# Mutating a minibinder against CcmA

The target is CcmA, the ATP-binding protein of a heme ABC exporter from Pseudomonadota: MRVLIETGQATFSRAGEPVFEPVDLSVSGGQALVVRGANGAGKTTLLRLLAGILRPSSGRVSRHAPVAFLGHLAAFKGELNCRENLDFRRRFSGTGSGMSNSRALARVGLAGLGLRPARALSAGQKRRLGLAGLLVAPTAVWLLDEPYASLDDDGCTLVDTLLNDQLGRDGSVILSTHQRQPELQTPPEVLVVQRFAGET

The starting design is a 78-residue minibinder: MIDEEDFIYFGNLPDVFFQAAEEVDLEDPEQREHFINLGKAILKEGKETGEEKLARKTAREVLELYDDPELIKEVFKD

Structure prediction before any mutation:
Amino acid sequence: MRVLIETGQATFSRAGEPVFEPVDLSVSGGQALVVRGANGAGKTTLLRLLAGILRPSSGRVSRHAPVAFLGHLAAFKGELNCRENLDFRRRFSGTGSGMSNSRALARVGLAGLGLRPARALSAGQKRRLGLAGLLVAPTAVWLLDEPYASLDDDGCTLVDTLLNDQLGRDGSVILSTHQRQPELQTPPEVLVVQRFAGET
Amino acid sequence: MIDEEDFIYFGNLPDVFFQAAEEVDLEDPEQREHFINLGKAILKEGKETGEEKLARKTAREVLELYDDPELIKEVFKD
């Protein structure tokens, strides 16, 4: 199996201090990695390093395939409708292999909402729109920050289904979650992020 | 440091740029340089995909949230 994303002793510093103990990880196609750790340990910061949102303060992050990051809901252009937001993502993807807008919206439980402004969506609907973004602009690596948050049971089942589909096409997934163990056909690896241990 | 080859691995670069705008410390020179390079990458991807007008509009919308004319100048310089 080919490694799709990896780190070597990677961390990020704020105000001159590392957020978490340096991390080594390696994820190949077909593998899922669950990021765990105490609240405030830096799980979101690690995902942002992997996504390229933040540059590592020390160590390295190596990406060998395209990555997509799905974080908090602020990533959508609220004034654009659902179709326009998905078109925006598709047009920048350059792949041309993604699911159509109408099929992606239907797949995530937003059928018929294509003309709805994104700011008018509920928190759960915004999360589902983010998942549709992954389908219209597919990548080999998914980086998901709390993908189950704000979703009902059907939405959580949808996430599990999409994760299994991604893994089944030899893609990879790295995700954080507090609430729900992913129900995957292949058990995930686990990484525990440890807050930087200064003197206590 | 991000070099030009790293940008081909950002499958949703506009989302990366939007989220970086909320996270980076623009008083830190390395974080500022990283943010500027993400903005330039948006513009480059727009040219390569035939979406230059959309890319320029997208980058300007984010950059205008800052009261920092040098940031806009650096990203849009040819």
């Amino acid at each position: 199996m080919r490694v799709l994303i990896e780190t070597g002793q990677a961390t990020f510093s704020r105000a001159g201090e590392p957020v978490f103990e340096p991390v080594d990880l390696s994820v190949s196609g077909g593998q899922a990695l669950v990021v765990r750790g105490a609240n405030g340990a830096g799980k979101t910061t690690l995902l942002r390093l992997l996504a390229g949102i933040l540059r590592p303060s020390s160590g390295r992050v190596s990406r060998h395939a395209p990555v997509a990051f799905l974080g908090h809901l602020a990533a959508f252009k609220g004034e654009l409708n659902c179709r326009e937001n998905l078109d925006f993502r598709r047009r920048f993807s350059g792949t041309g292999s993604g699911m159509s807008n109408s099929r992606a919206l239907a797949r995530v439980g937003l059928a018929g909402l294509g003309l709805r402004p994104a700011r008018a969506l509920s928190a759960g609907q915004k999360r589902r729109l983010g998942l549709a973004g992954l389908l219209v602009a597919p990548t080999a690596v998914w980086l998901l920050d709390e993908p189950y948050a704000s979703l009902d049971d059907d939405g959580c089942t949808l996430v599990d289904t999409l994760l299994n589909d991604q893994l089944g096409r030899d893609g990879s997934v790295i995700l954080s979650t507090h609430q729900r163990q992913p129900e995957l056909q292949t058990p995930p690896e686990v990484l525990v992020v440890q807050r930087f241990a200064g003197e206590t | 440091m991000i070099d030009e080859e790293d940008f081909i691995y950002f499958g949703n670069l506009p989302d990366v740029f939007f989220q970086a705008a909320e996270e980076v410390d623009l008083e830190d020179p390395e974080q500022r340089e990283h943010f500027i390079n993400l903005g330039k990458a948006i513009l480059k991807e727009g040219k390569e995909t035939g979406e230059e007008k959309l890319a320029r509009k997208t980058a300007r919308e984010v950059l205008e949230l800052y009261d920092d004319p040098e940031l806009i100048k650096e990203v849009f310089k040819d």

A binder loop hydrogen-bonds to the backbone of a target strand at Val67 and Phe69. Three binder helices cover the rest of the site, including hydrophobic surfaces at target Ile53, Phe88 and Phe92 and several positively charged side chains.

All structures and binding outcomes here are predictions from a modeled interface, not measurements. Each trial mutates the incumbent, the best design so far, and is compared with it.

## Trial 1: p.Met1Glu + p.Pro14Val + p.Val16Met

Binder Met1 has no stable contact, Pro14 rests against target Phe88 and Phe92, and Val16 meets target Ile53. When these mutations are applied, binding should weaken, so the starting design stays. The variant cannot be placed reliably. Disturbed hydrophobic packing is plausible, but no single mutation can be blamed.

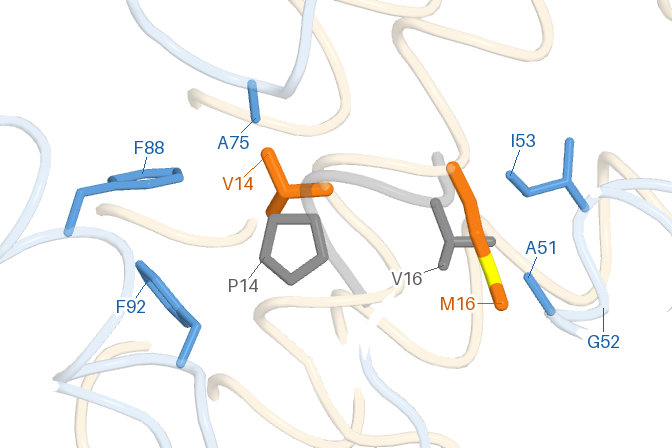
Mutations p.Pro14Val + p.Val16Met, with old side chains gray, new ones orange, and target residues including Ile53, Phe88 and Phe92 blue. These views use one predicted model apiece and draw its polar contacts as dashes; a bond that most other predictions lack is treated as absent in the text.

## Trial 2: p.Asp15Pro

Binder Asp15, in helix 1, touches target Ala75 and forms a salt bridge with target Arg89. According to the model, proline greatly decreases binding and is dropped. No dependable binding geometry emerges. Proline removes the charge and, lacking an amide hydrogen, may also distort the helix.

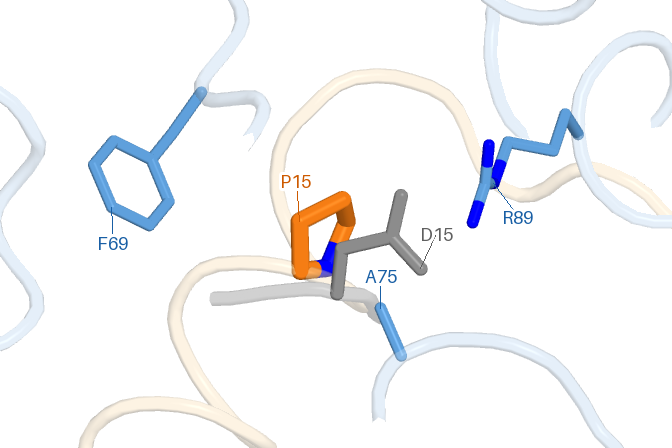
The p.Asp15Pro variant overlaid on the earlier pose, near target Phe69, Ala75 and Arg89.

## Trial 3: p.Gly11Gln

Gly11 in the binder loop shares a backbone hydrogen bond with target Val67. Modeling suggests that affinity stays about the same with glutamine, and the incumbent stands. The bond survives, while Gln11 reaches target Thr139 and bonds to the backbone of target Ser93. Binder Glu45 leaves target Phe92, perhaps offsetting these additions.

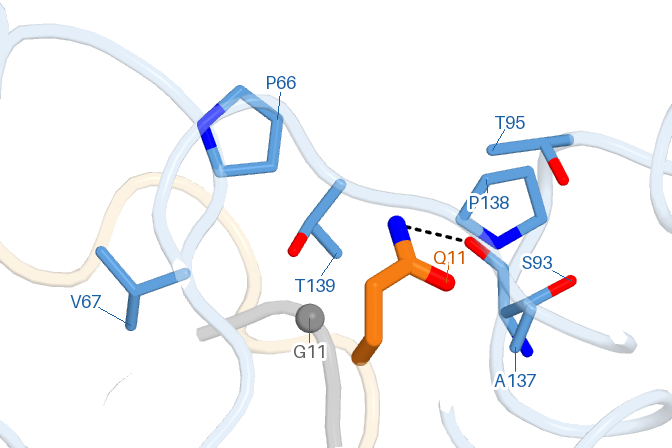
Mutation p.Gly11Gln beside target Val67, Ser93 and Thr139.

## Trial 4: p.Leu65Lys

Binder Leu65, in helix 3, makes no lasting target contact. The complex bearing lysine is predicted to be tighter, and this variant becomes the incumbent. Lys65 makes no lasting contact either, so direct interactions do not explain the gain. Binder Glu61 no longer lies near target Glu79, which may ease repulsion.

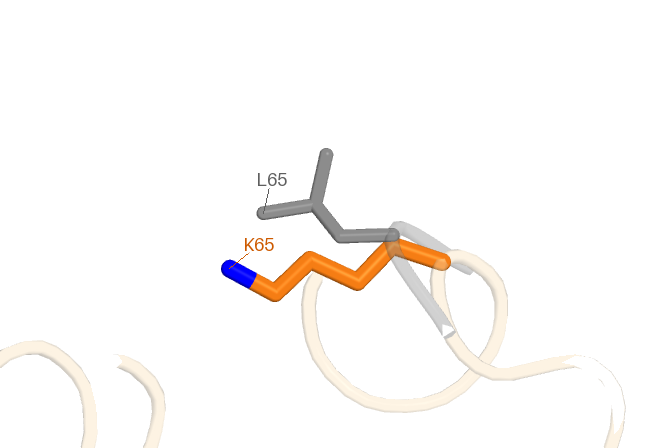
Mutation p.Leu65Lys, with no target residue close enough to draw.

## Trial 5: p.Tyr9Asn + p.Gln19Glu + p.Ile42Phe

Binder loop residue Tyr9 lies along target Arg63 through Pro66 and pairs its backbone with target Val67. Binder Gln19 (helix 1) touches target Ile53 and Phe69 and bonds to the target's Leu73 backbone, while binder Ile42 (helix 2) grazes target Phe92. The predicted effect is favorable, and all three mutations are carried forward.

Asn9 keeps the pairing and adds a hydrogen bond to the Arg63 backbone, Glu19 loses the Leu73 bond, and Phe42 settles against Phe92. The new bond or the aromatic packing may help, but their contributions cannot be separated.

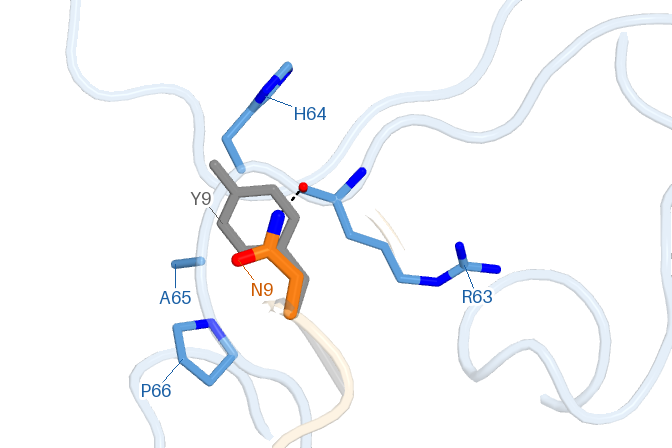
Mutation p.Tyr9Asn beside target Arg63, His64, Ala65 and Pro66.

## Trial 6: p.Thr58Lys

Binder Thr58, in helix 3, sits against target Phe88. With lysine, the modeled grip loosens, so threonine stays. The binder shifts, Lys58 meets target Phe76 and Glu79, and binder Leu54 loses target Phe92. The new salt bridge to Glu79 apparently fails to make up for the rearranged aromatic packing.

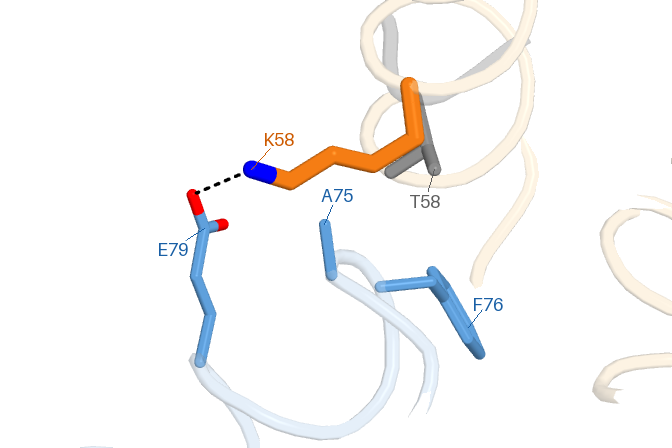
Mutation p.Thr58Lys near target Phe76 and Glu79, with the old binder overlaid on the new pose.

## Trial 7: p.Phe10Gln

Phe10 in the binder loop contacts target Gly52 and Arg63. When glutamine replaces it, binding should remain about the same, and the incumbent is kept. Gln10 only brushes target Arg63, Pro66 and Val67, suggesting that the ring's contacts are dispensable.

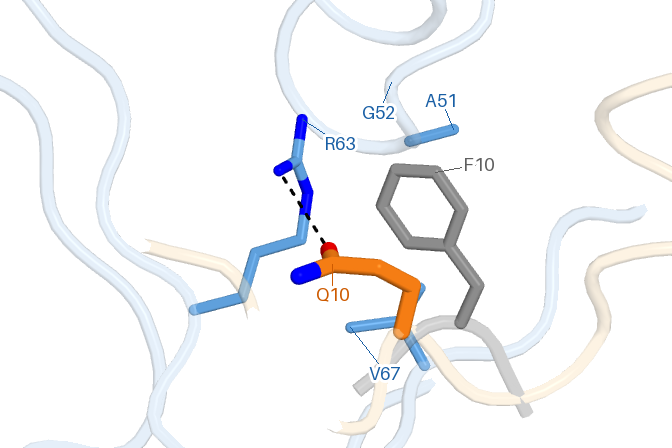
Mutation p.Phe10Gln near target Gly52, Arg63 and Val67.

## Trial 8: p.Asn12Asp

Binder loop residue Asn12 touches target Ala68 and hydrogen-bonds to the target backbone at Val67 and Phe69. According to the model, aspartate decreases binding and is rejected. Asp12 gains a salt bridge with target Arg89 but loses the Phe69 bond. The likely reason is that an amide can donate a hydrogen bond, whereas a carboxylate cannot.

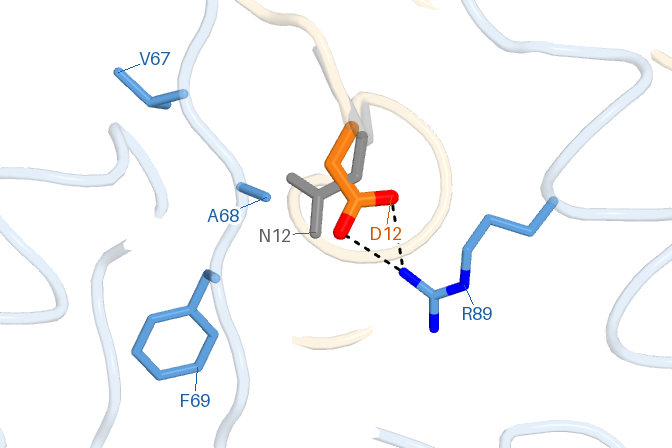
Mutation p.Asn12Asp with target Val67, Ala68, Phe69 and Arg89.

## Trial 9: p.Ile8Lys

Ile8 in the binder loop has no persistent target contact. Modeling suggests that the binder gains affinity with lysine, which joins the incumbent. Lys8 merely skims target Arg63, but binder Asn9 now reaches target Pro66, and binder Glu19 reaches target Ala75. The benefit may therefore be indirect.

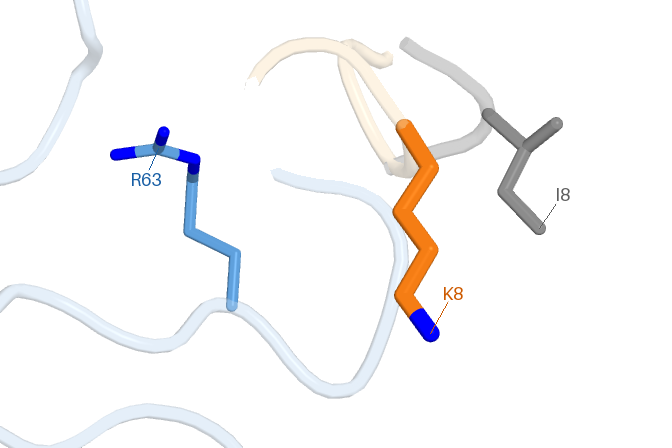
Mutation p.Ile8Lys near target Arg63.

## Trial 10: p.Phe10Trp

Binder Phe10 still lies against target Gly52 and Arg63. The complex bearing tryptophan is predicted to be looser, so phenylalanine remains. Trp10 keeps Gly52 but loses Arg63. Since glutamine is tolerated with little contact, excess bulk is a likelier cause than lost packing.

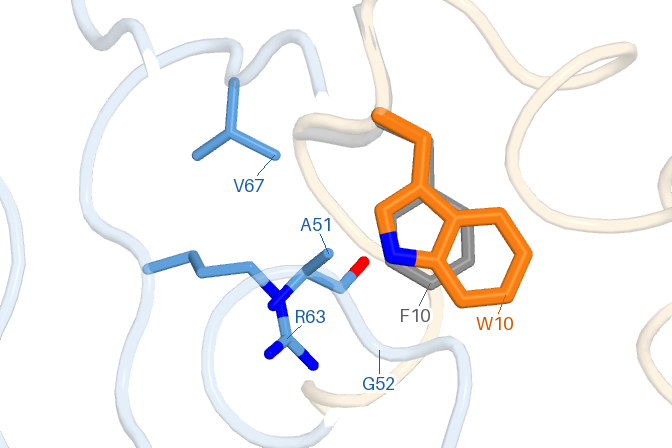
Mutation p.Phe10Trp near target Gly52, Arg63 and Val67.

## Trial 11: p.His34Gln

Binder His34, in helix 2, bonds to the backbone of target Gly52 and leans on target Leu54 and Arg55. The computed effect of glutamine is strongly unfavorable, and histidine is retained. Gln34 preserves the bond and the Arg55 contact but loses Leu54. The ring's shape seems to matter beyond its hydrogen bonding.

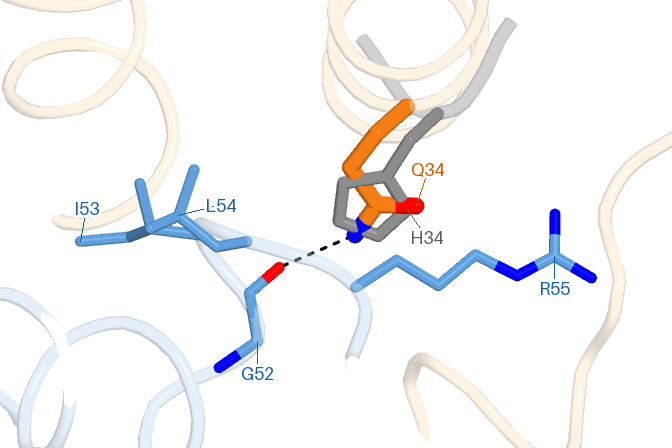
Mutation p.His34Gln beside target Gly52, Leu54 and Arg55.

## Trial 12: p.Glu19Lys

Binder Glu19 forms a salt bridge with target Arg48 and touches target Ile53, Phe69 and Ala75. With lysine, the predicted grip tightens, giving a new incumbent.

Lys19 contacts target Ile53 and Ala74 and bonds to the backbone of target His72. Binder Asp15 takes over from Glu61 as the partner of target Lys77, while binder Asn12 and Phe18 engage target Arg89 and Phe76, respectively. Together these changes probably outweigh having a positive charge near Arg48.

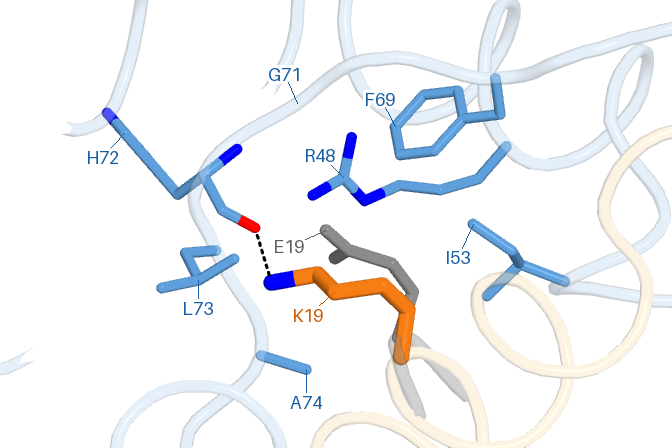
Mutation p.Glu19Lys among target Arg48, Ile53, His72 and Ala74.

## Trial 13: p.Glu45Phe

Binder Glu45, in helix 2, rests against target Phe92. When phenylalanine is introduced, binding should weaken sharply, so the incumbent stands. Phe45 still meets Phe92, but the contacts just gained by binder Asn12, Asp15 and Phe18 disappear. A rigid ring here may unsettle the wider interface.

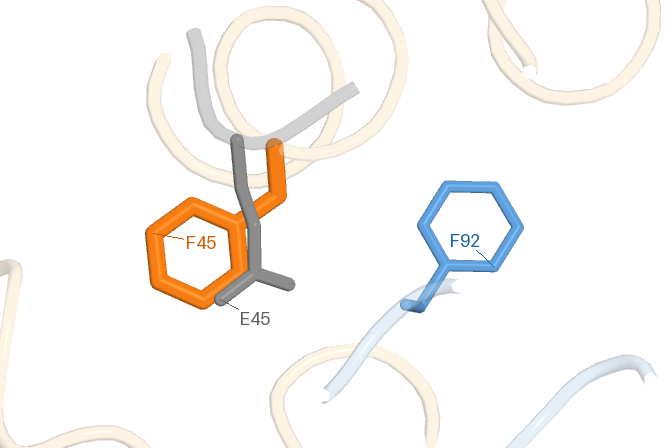
Mutation p.Glu45Phe beside target Phe92.

## Trial 14: p.Ala20Asp

Binder Ala20, in helix 1, lightly contacts target Ile53. According to the model, aspartate greatly decreases binding and is discarded. Asp20 meets target Phe69, the binder shifts, and the same contacts of binder Asn12, Asp15 and Phe18 vanish. A carboxylate is probably costly to bury against this hydrophobic surface.

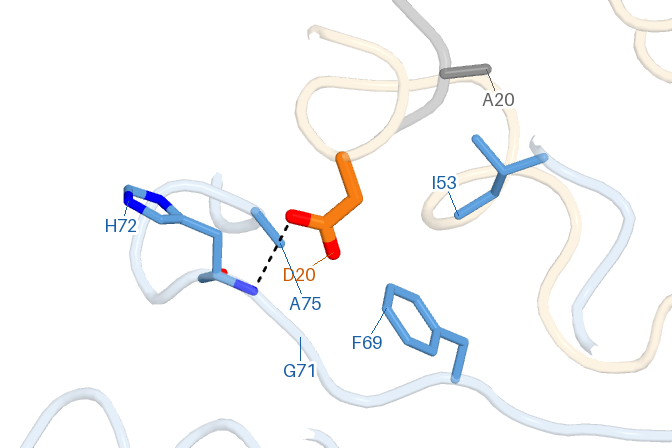
Mutation p.Ala20Asp near target Ile53 and Phe69, with the old binder overlaid on the new pose.

## Trial 15: p.Glu33Phe

Binder Glu33, in helix 2, forms a salt bridge with target Arg55. Modeling suggests a large loss of affinity with phenylalanine, so glutamate stays. The variant has no reliable placement, which leaves the missing charge pair a plausible but unconfirmed cause.

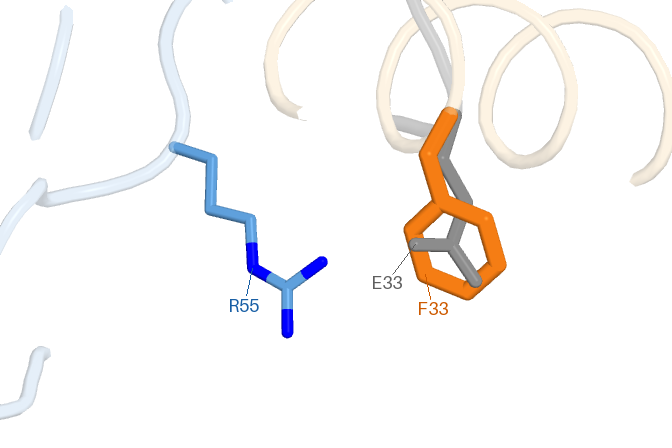
The p.Glu33Phe variant overlaid on the earlier pose, near target Arg55.

## The resulting design

The best design comes from trial 12 and is predicted to bind far better than the start. It carries p.Ile8Lys + p.Tyr9Asn + p.Gln19Lys + p.Ile42Phe + p.Leu65Lys.

Its sequence is: MIDEEDFKNFGNLPDVFFKAAEEVDLEDPEQREHFINLGKAFLKEGKETGEEKLARKTAREVLEKYDDPELIKEVFKD

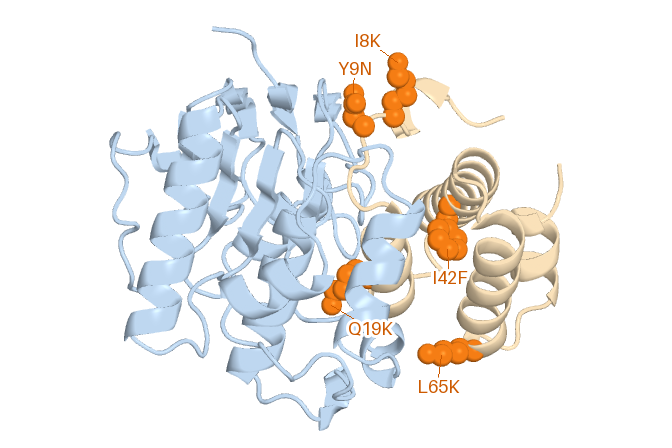
The final complex, with the target pale blue, the binder pale orange, and side chains that differ from the start as orange spheres.

## What CcmA wants from a binder

The predictions favor a loop that bonds to the target backbone through binder Asn9, Gly11 and Asn12, with a side-chain donor at position 12. They also favor covering target Phe88 and Phe92 with binder Pro14, Phe42, Glu45, Leu54 and Thr58, although Asn9 and Phe42 are tested only within a group.

Around target Gly52 to Arg55, the preferred binder residues are an acid at 33, histidine at 34 and a small, nonpolar alanine at 20. Binder helix 1 fares best with Asp15 and a lysine at 19 that reaches the target backbone. Lysine is also favored over the original hydrophobic residues at peripheral binder positions 8 and 65.

The predictions disfavor proline at binder position 15, aspartate at 12 or 20, lysine at 58, tryptophan at 10 and phenylalanine at 33 or 45. A new salt bridge alone is a poor guide, since it can come at the expense of backbone hydrogen bonds and packing elsewhere.